# A helical minibinder against a nucleotidyltransferase domain

A surface that mixes charged and greasy patches poses a double problem. A binder must cover the nonpolar side chains while giving a partner to each charge it takes out of water. Here that surface belonged to a polymerase beta nucleotidyltransferase domain-containing protein from Saganbacteria, with a cluster of aspartates, several exposed hydrophobic residues and a few basic side chains.

Target sequence, possibly one domain of the protein: MFKRKLKMVTKEKADKVVDEIKKAVEPDEIYLFGSYVSGQTKENSDLDICIIKNDVKDKHQLLLKAKKSLINIGLPIDMLLFSKEGFTRRQNIWGSVQYEIFHKGRKVYGK

Starting minibinder, 63 residues: VPPLFPEEMIKSEEDILGALYRLIRIVREHGSVRAIPEEDLRAARRYSRRTARARRLFRRIVN

Computed backbone of the complex, before any changes:
């Protein structure tokens, strides 16, 4: 009967995305941030994701692989990728995207 | 009152992205782009033109 049509980014879909990213990317950490975490989503809201992974040789190729693994989820997804050092260096710099992710986001995978 | 899009703090694309994601969050929390002062929205529009990702994020703010 009810298929969650009123909220396009559901917890079930977010969990599925996290699981797919874990398989495709083998990340060290995953954060969700943006509108999903702020508690207000609407039809066709993006799911904003930050992937933390060290020793990535080709960020573009890795993000493309992740995007392809998510094509059947039916959500518009925005992904950022940082090394741990690059993320940590800026996570307390007010105004940076890393600050927004670390302080206003939600870590959903990793230590 | 400090601006929501602090132009004087912009030194890289990551600063632009940080400001745009902050504005996206604020619009979603308040339910309207009208929560953003006109000056901040004009600055966000100007800076968003620098990359395709920034342009896409700005469209999320105003749409």
């Amino acid at each position: 009967m009810f298929k969650r049509k009123l909220k396009m980014v559901t917890k079930e879909k977010a969990d599925k995305v996290v699981d797919e990213i874990k398989k495709a990317v083998e990340p060290d950490e995953i954060y969700l941030f943006g509108s999903y975490v702020s508690g207000q989503t609407k039809e066709n809201s993006d799911l904003d994701i930050c992937i933390i992974k060290n020793d990535v040789k080709d960020k573009h190729q890795l993000l493309l692989k992740a995007k392809k693994s998510l094509i059947n989820i039916g959500l518009p997804i925005d992904m950022l990728l940082f090394s741990k050092e690059g993320f940590t260096r800026r996570q307390n710099i007010w105004g940076s995207v890393q600050y927004e992710i670390f302080h206003k986001g939600r870590k959903v995978y990793g230590k | 009152v400090p601006p929501l899009f602090p132009e004087e703090m912009i030194k890289s694309e990551e600063d632009i992205l940080g400001a745009l994601y902050r504005l996206i969050r604020i619009v979603r929390e308040h339910g309207s782009v009208r929560a953003i002062p006109e000056e901040d929205l004009r600055a966000a529009r100007r800076y968003s033109r620098r990359t395709a990702r920034a342009r896409r994020l700005f469209r999320r703010i105003v749409n």

Every structure and effect reported here came from computational prediction, and none was measured. A script chose the substitutions, and each mutant was built on and compared with the current lead, initially the starting design.

## Y21V, E29G and R53K

With Y21V, E29G and R53K, predicted affinity fell sharply. Binder Y21 had rested against target F33, D48 and V97, and binder R53 had hydrogen-bonded to the backbone of target M79. Binder E29 only grazed the surface. The mutant could not be placed reliably, but valine plausibly lacked the reach of the aromatic ring.

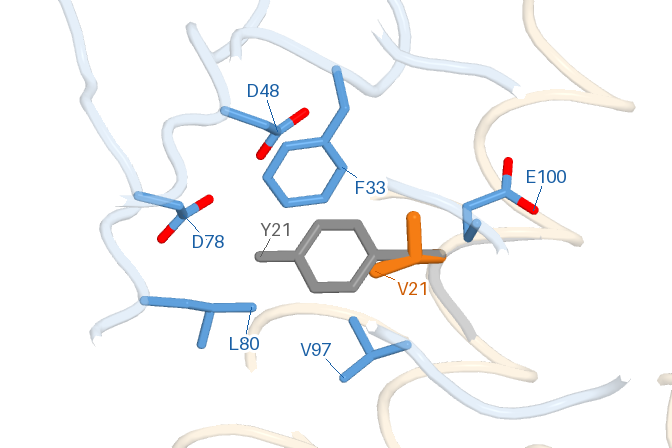
Y21V overlaid on the earlier pose near target F33, D48 and V97, with the old side chain gray, the new one orange and target residues blue. In every panel, a dashed line is a polar contact in that particular model; the text counts only contacts that most of the models share.

## Y21V and R53V

The predicted verdict on Y21V with R53V was a large loss. Valine shortened binder position 21 and left position 53 without a side-chain donor for the target backbone. No dependable pose emerged. The recurrence of Y21V cast suspicion on it, although R53 had changed both times too.

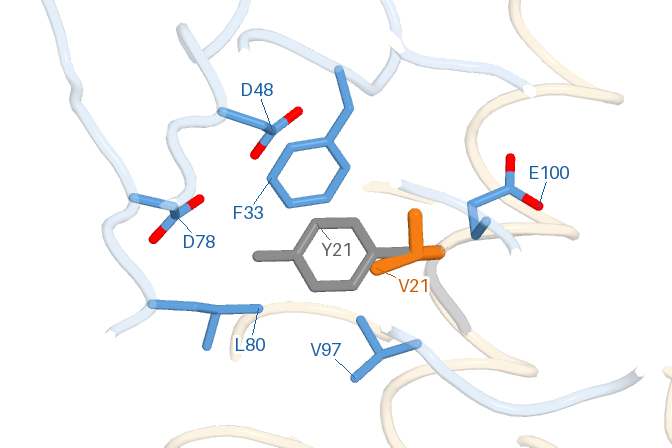
Y21V laid onto the earlier pose, among target F33, D78, L80 and V97.

## E29N and R60L

The E29N, R60L mutant was dropped, being predicted to bind far more weakly. Binder R60 had formed salt bridges with target D46, D48 and D78. The new arrangement was uncertain, but leucine cannot compensate clustered carboxylates, making it a likelier cause than the change at peripheral E29.

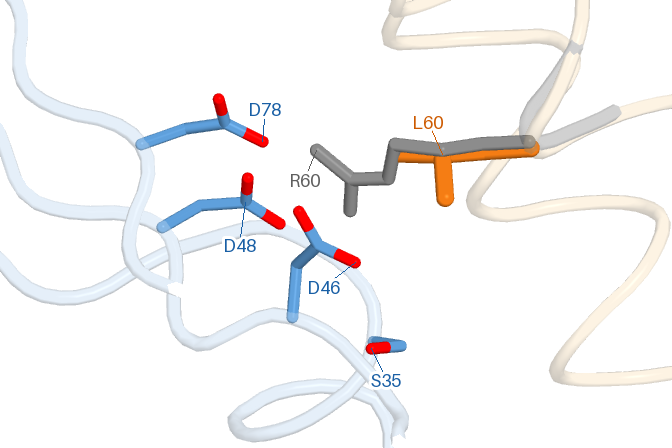
R60L superimposed on the earlier pose beside target D46, D48 and D78.

## Y21R, E29R and R60E

Together, Y21R, E29R and R60E were expected to bind much less tightly than the current lead. The binder traded its aromatic ring for a charge and put a carboxylate where arginine had met the target's aspartates. Poorer packing and repulsion were both plausible, with no trustworthy pose to distinguish them.

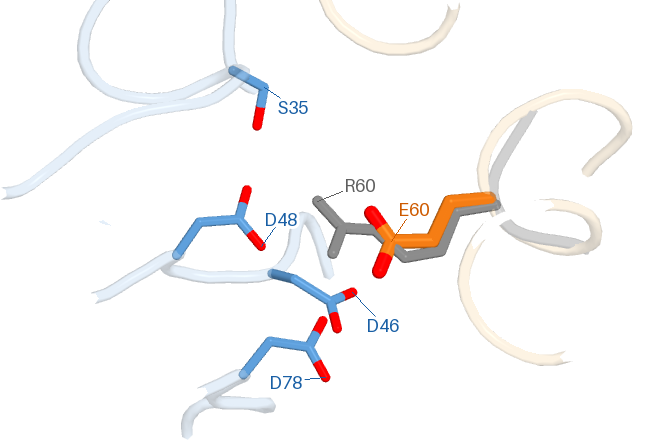
R60E in the earlier pose, facing target D46, D48 and D78.

## E14A and R60E

For E14A with R60E, modelled affinity worsened. Binder E14 had paired with target R90 and hydrogen-bonded to target Q98, neither of which an alanine side chain can do. The binding mode was unresolved, and the contacts did not explain why this loss was smaller than the previous one with R60E.

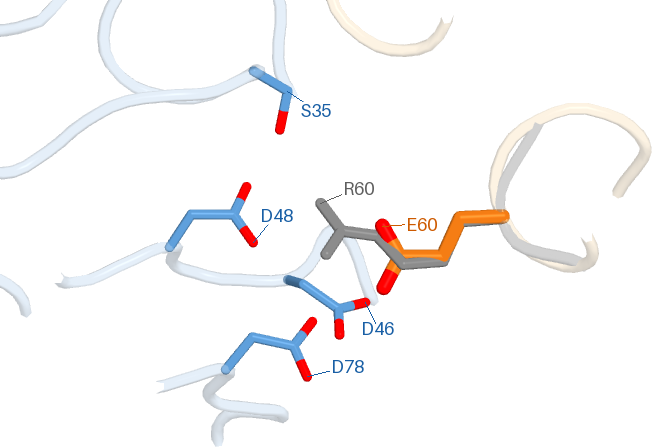
R60E mapped onto the earlier pose near target S35, D46, D48 and D78.

## R22N and R60K

R22N with R60K was computed to be a heavy loss, without a settled pose. Binder R22 had lain against target W94, which the shorter asparagine might not reach. Lysine preserved the charge at binder position 60, but its compact ammonium group may bridge several carboxylates less well than arginine's broad guanidinium.

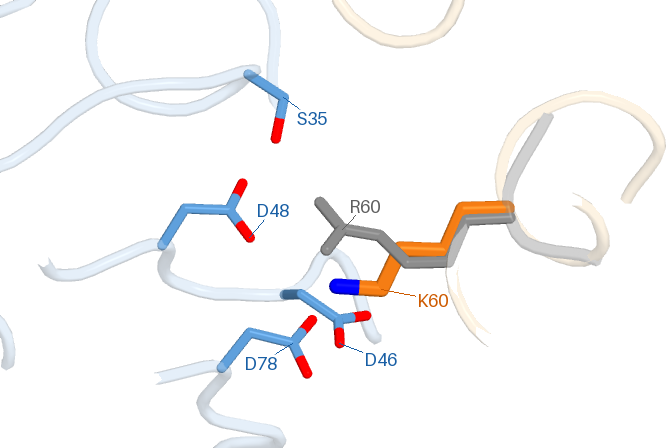
R60K overlaid on the earlier pose by target D46, D48 and D78.

## R28Q, R53E and R60H

The mutant carrying R28Q, R53E and R60H was set aside as a weaker predicted binder. Binder R28 had touched target S35, close to the like charge of target K42. Any relief from neutralizing it was presumably outweighed by losing the arginines near the target's aspartates, although the placement was too uncertain to tell.

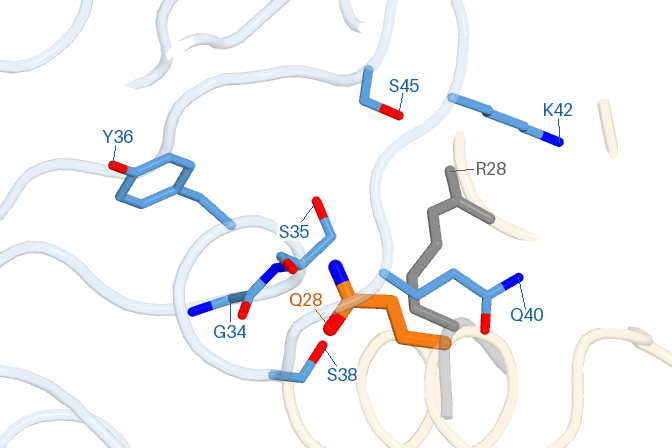
R28Q laid onto the earlier pose near target S35, Q40 and K42.

## E14D, R25K and E29D

E14D, R25K and E29D in combination were predicted to bind far less tightly. Binder E14 had paired with target R90, and binder R25 with target E100, close to target K104. Every charge was conserved, yet no convincing complex formed in the model. Altered reach may have mattered, but no single substitution could be blamed.

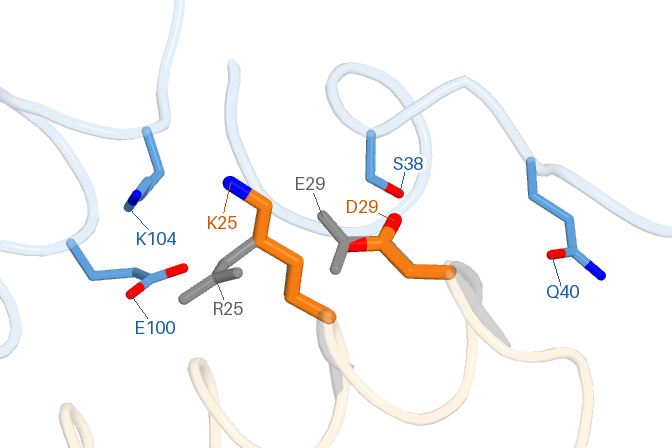
R25K and E29D in the earlier pose, with target S38, Q40, E100 and K104.

## M9I, L17Q and E29Q

With M9I, L17Q and E29Q, expected affinity declined. Binder M9 had leaned on target W94, and binder L17 had brushed target V97. A branched isoleucine and a polar glutamine may have suited these hydrophobic neighbours less well, though the mutant's position remained undetermined.

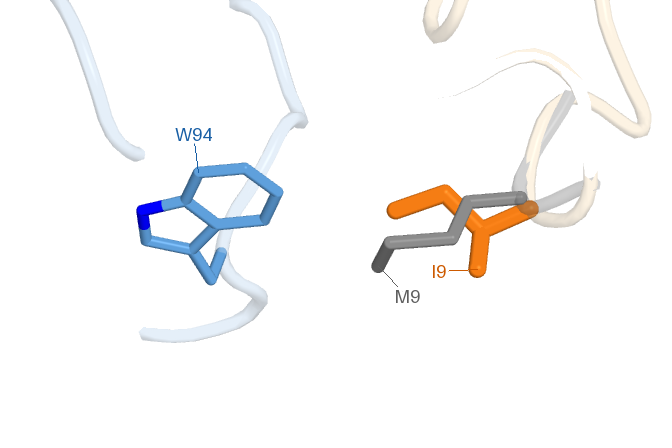
M9I superimposed on the earlier pose next to target W94.

## R22Y, R25Y and R28S

The computed verdict on R22Y, R25Y and R28S was a severe loss. These arginines on the binder's first helix had contacted target W94, E100 and S35, respectively. Removing them changed both the shape and the charge of that face, and no reliable pose showed which mattered.

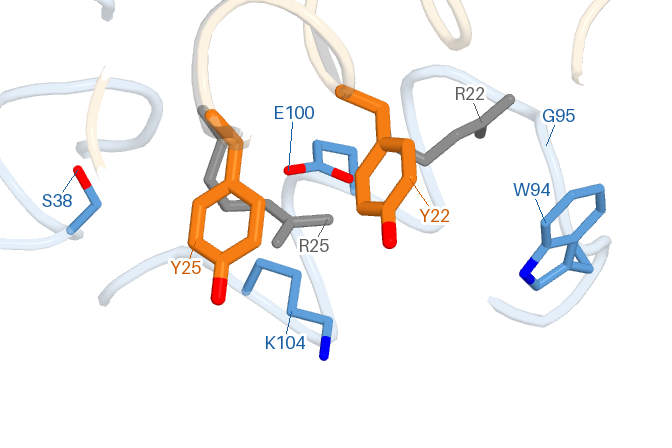
R25Y and R22Y mapped onto the earlier pose near target W94, E100 and K104.

## E14H and G31S

The E14H, G31S mutant was discarded, with far weaker predicted binding and no credible placement. Histidine, usually neutral, could not replace binder E14's salt bridge to target R90. Binder G31 had scarcely met target Q40, but replacing a loop glycine might also have strained the backbone.

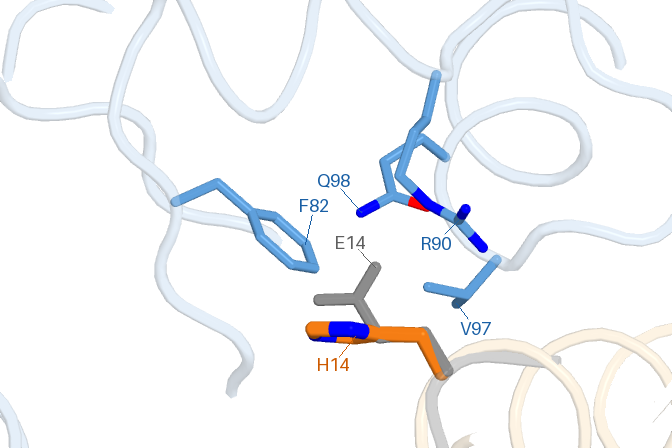
E14H overlaid on the earlier pose among target F82, R90, V97 and Q98.

## S12H and A43L

S12H with A43L was expected to bind more tightly and became the current lead. Binder S12 had made no consistent contact, whereas histidine lay against target R90. Binder position 43 made no lasting contact before or after.

Elsewhere, binder E14 gained packing and a backbone-to-backbone hydrogen bond with target V97, and binder Y21 gained a hydrogen bond to target D78. The histidine may have helped seat the first helix, though an indirect effect of L43 was not excluded.

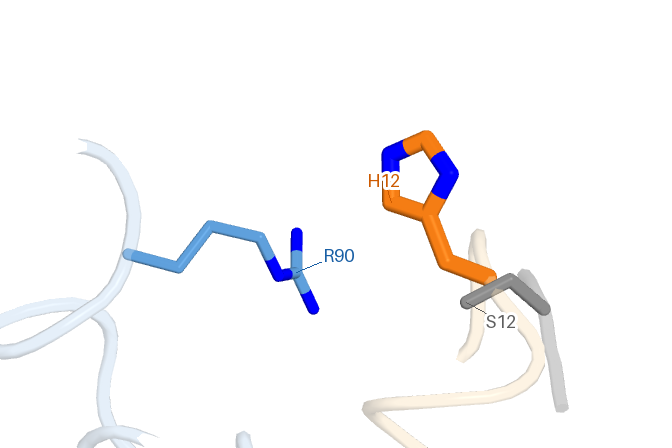
S12H beside target R90.

## P6S and E14Y

With P6S and E14Y, predicted affinity worsened. Serine gave up binder P6's contact with target W94. Tyrosine at binder position 14 kept the backbone hydrogen bond to target V97 and packed against target F82, V97 and Q98, but lost the salt bridge to R90 and the hydrogen bond to Q98. Aromatic bulk apparently did not repay the combined losses.

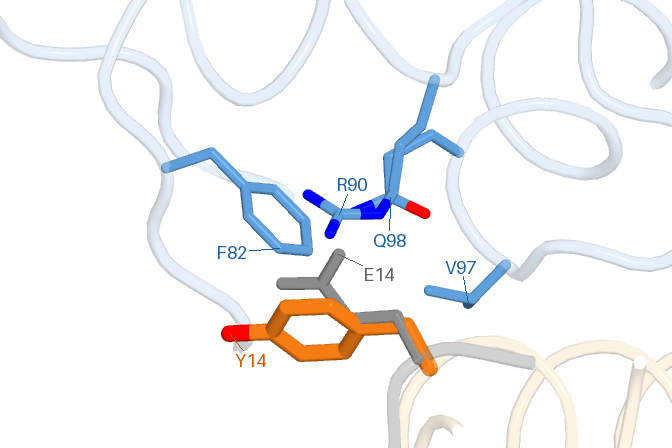
E14Y among target F82, R90, V97 and Q98.

## L17W and R25G

L17W with R25G was computed to be a large gain, and both were carried forward. Tryptophan extended binder position 17 from target V97 to L80 as well. Glycine surrendered binder R25's salt bridge with target E100 and its contact with target K104, merely skimming target Q40.

Binder R22 left target W94 and now packed and paired with E100. The gain might have come from broader hydrophobic contact, or from R22 serving E100 while the binder no longer held a positive charge against K104.

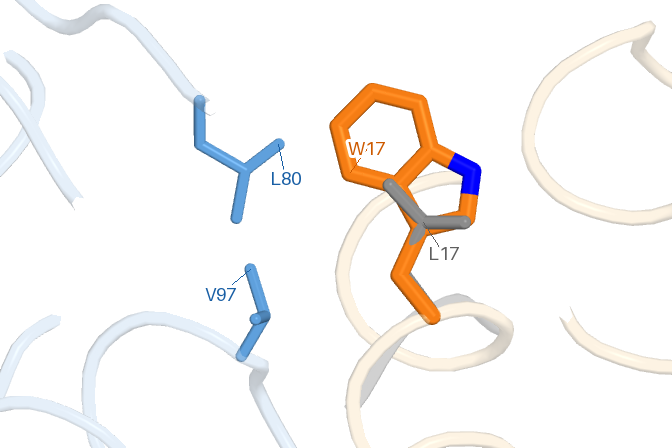
L17W next to target L80 and V97.

## G18I, Y21V and R22H

The G18I, Y21V, R22H mutant was rejected, its predicted binding much weaker and its pose indeterminate. Binder G18 had sat close to target G95, S96 and V97, where isoleucine might not fit. Valine again removed the binder's tyrosine from target F33, L80, V97 and D78. Histidine was a poor stand-in for binder R22, which had bonded to target E100 and the G95 backbone.

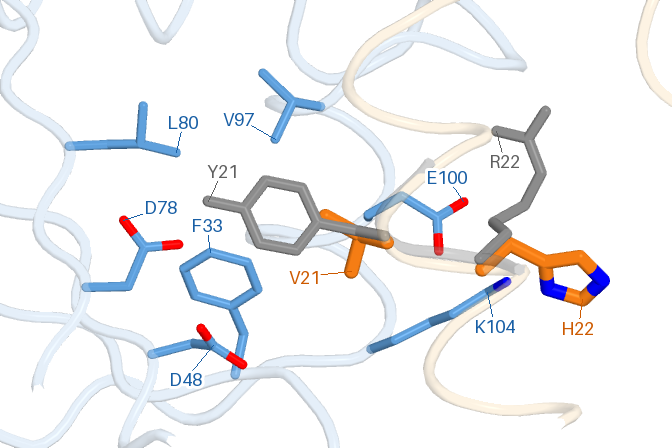
Y21V and R22H laid onto the earlier pose near target F33, D78, V97 and E100.

## E14D, D15E and W17L

E14D, D15E and W17L together were predicted to bind about as tightly as the current lead, which was retained. Binder D14 lost contact with target F82 but preserved the bonds to target R90, V97 and Q98. Binder E15 still paired with R90 and also touched target S96.

Leucine at binder position 17 no longer reached target L80, and binder M9 left target W94. That tryptophan could be removed at no net cost hinted that R25G had contributed to the earlier gain.

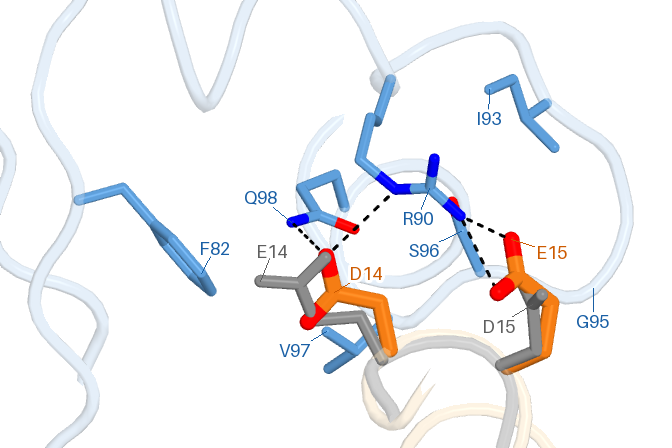
E14D and D15E near target R90, S96, V97 and Q98.

## E14D, W17L and L43A

For E14D, W17L and L43A, predicted affinity improved, and this mutant became the current lead. Binder D14 again held target R90, V97 and Q98, while binder L17 touched only V97. Neither residue at binder position 43 engaged the target steadily. This mutant differed from the previous one only in having D15 and A43, so one or both accounted for its advantage, for reasons the contacts left unclear.

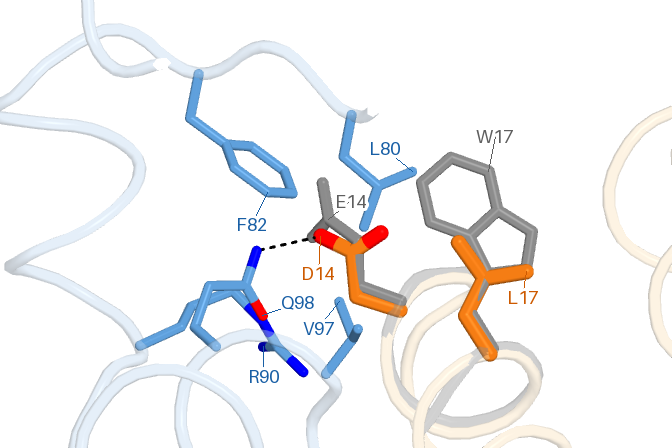
E14D and W17L with target L80, F82, R90, V97 and Q98.

## The final design

The last mutant was the best overall, with a confidently modelled interface and far better predicted binding than the start. Positions 17 and 43 had reverted, leaving S12H, E14D and R25G as the net substitutions.

Final sequence: VPPLFPEEMIKHEDDILGALYRLIGIVREHGSVRAIPEEDLRAARRYSRRTARARRLFRRIVN

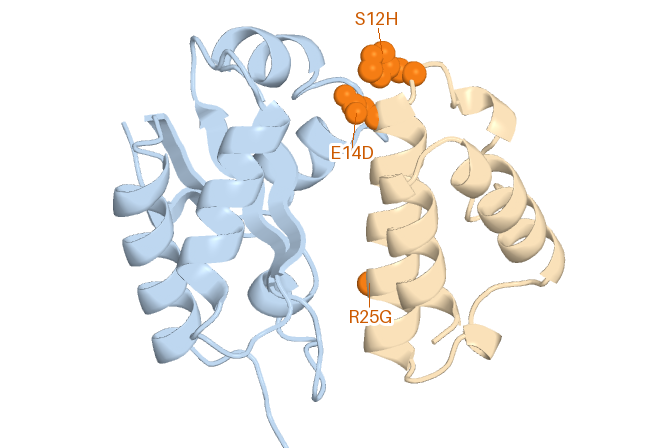
The whole final complex, with the target pale blue, the binder pale orange and side chains that differ from the start as orange spheres.

## What this target wants from a binder

The predictions favored an acidic residue at binder position 14, supported by D15 and H12, around target R90. Aspartate sufficed there and kept the hydrogen bonds to target Q98 and the V97 backbone. Binder Y21 suited the mixed centre, its ring covering target F33, L80 and V97 and its hydroxyl meeting D78. Binder L17 and M9 added nonpolar contact with target V97 and W94, respectively.

The target's acids were best met by arginines: binder R60 at D46, D48 and D78, binder R53 at D78 and the M79 backbone, and binder R22 at E100. With R22 in that role, glycine served at position 25, where lysine and tyrosine had appeared only in weaker mutants.

The predictions disfavored mutants that replaced Y21, R22, R53 or R60, even with lysine at the last two, or that removed the acid at position 14. Because substitutions always came in groups, these preferences remained inferences rather than isolated effects.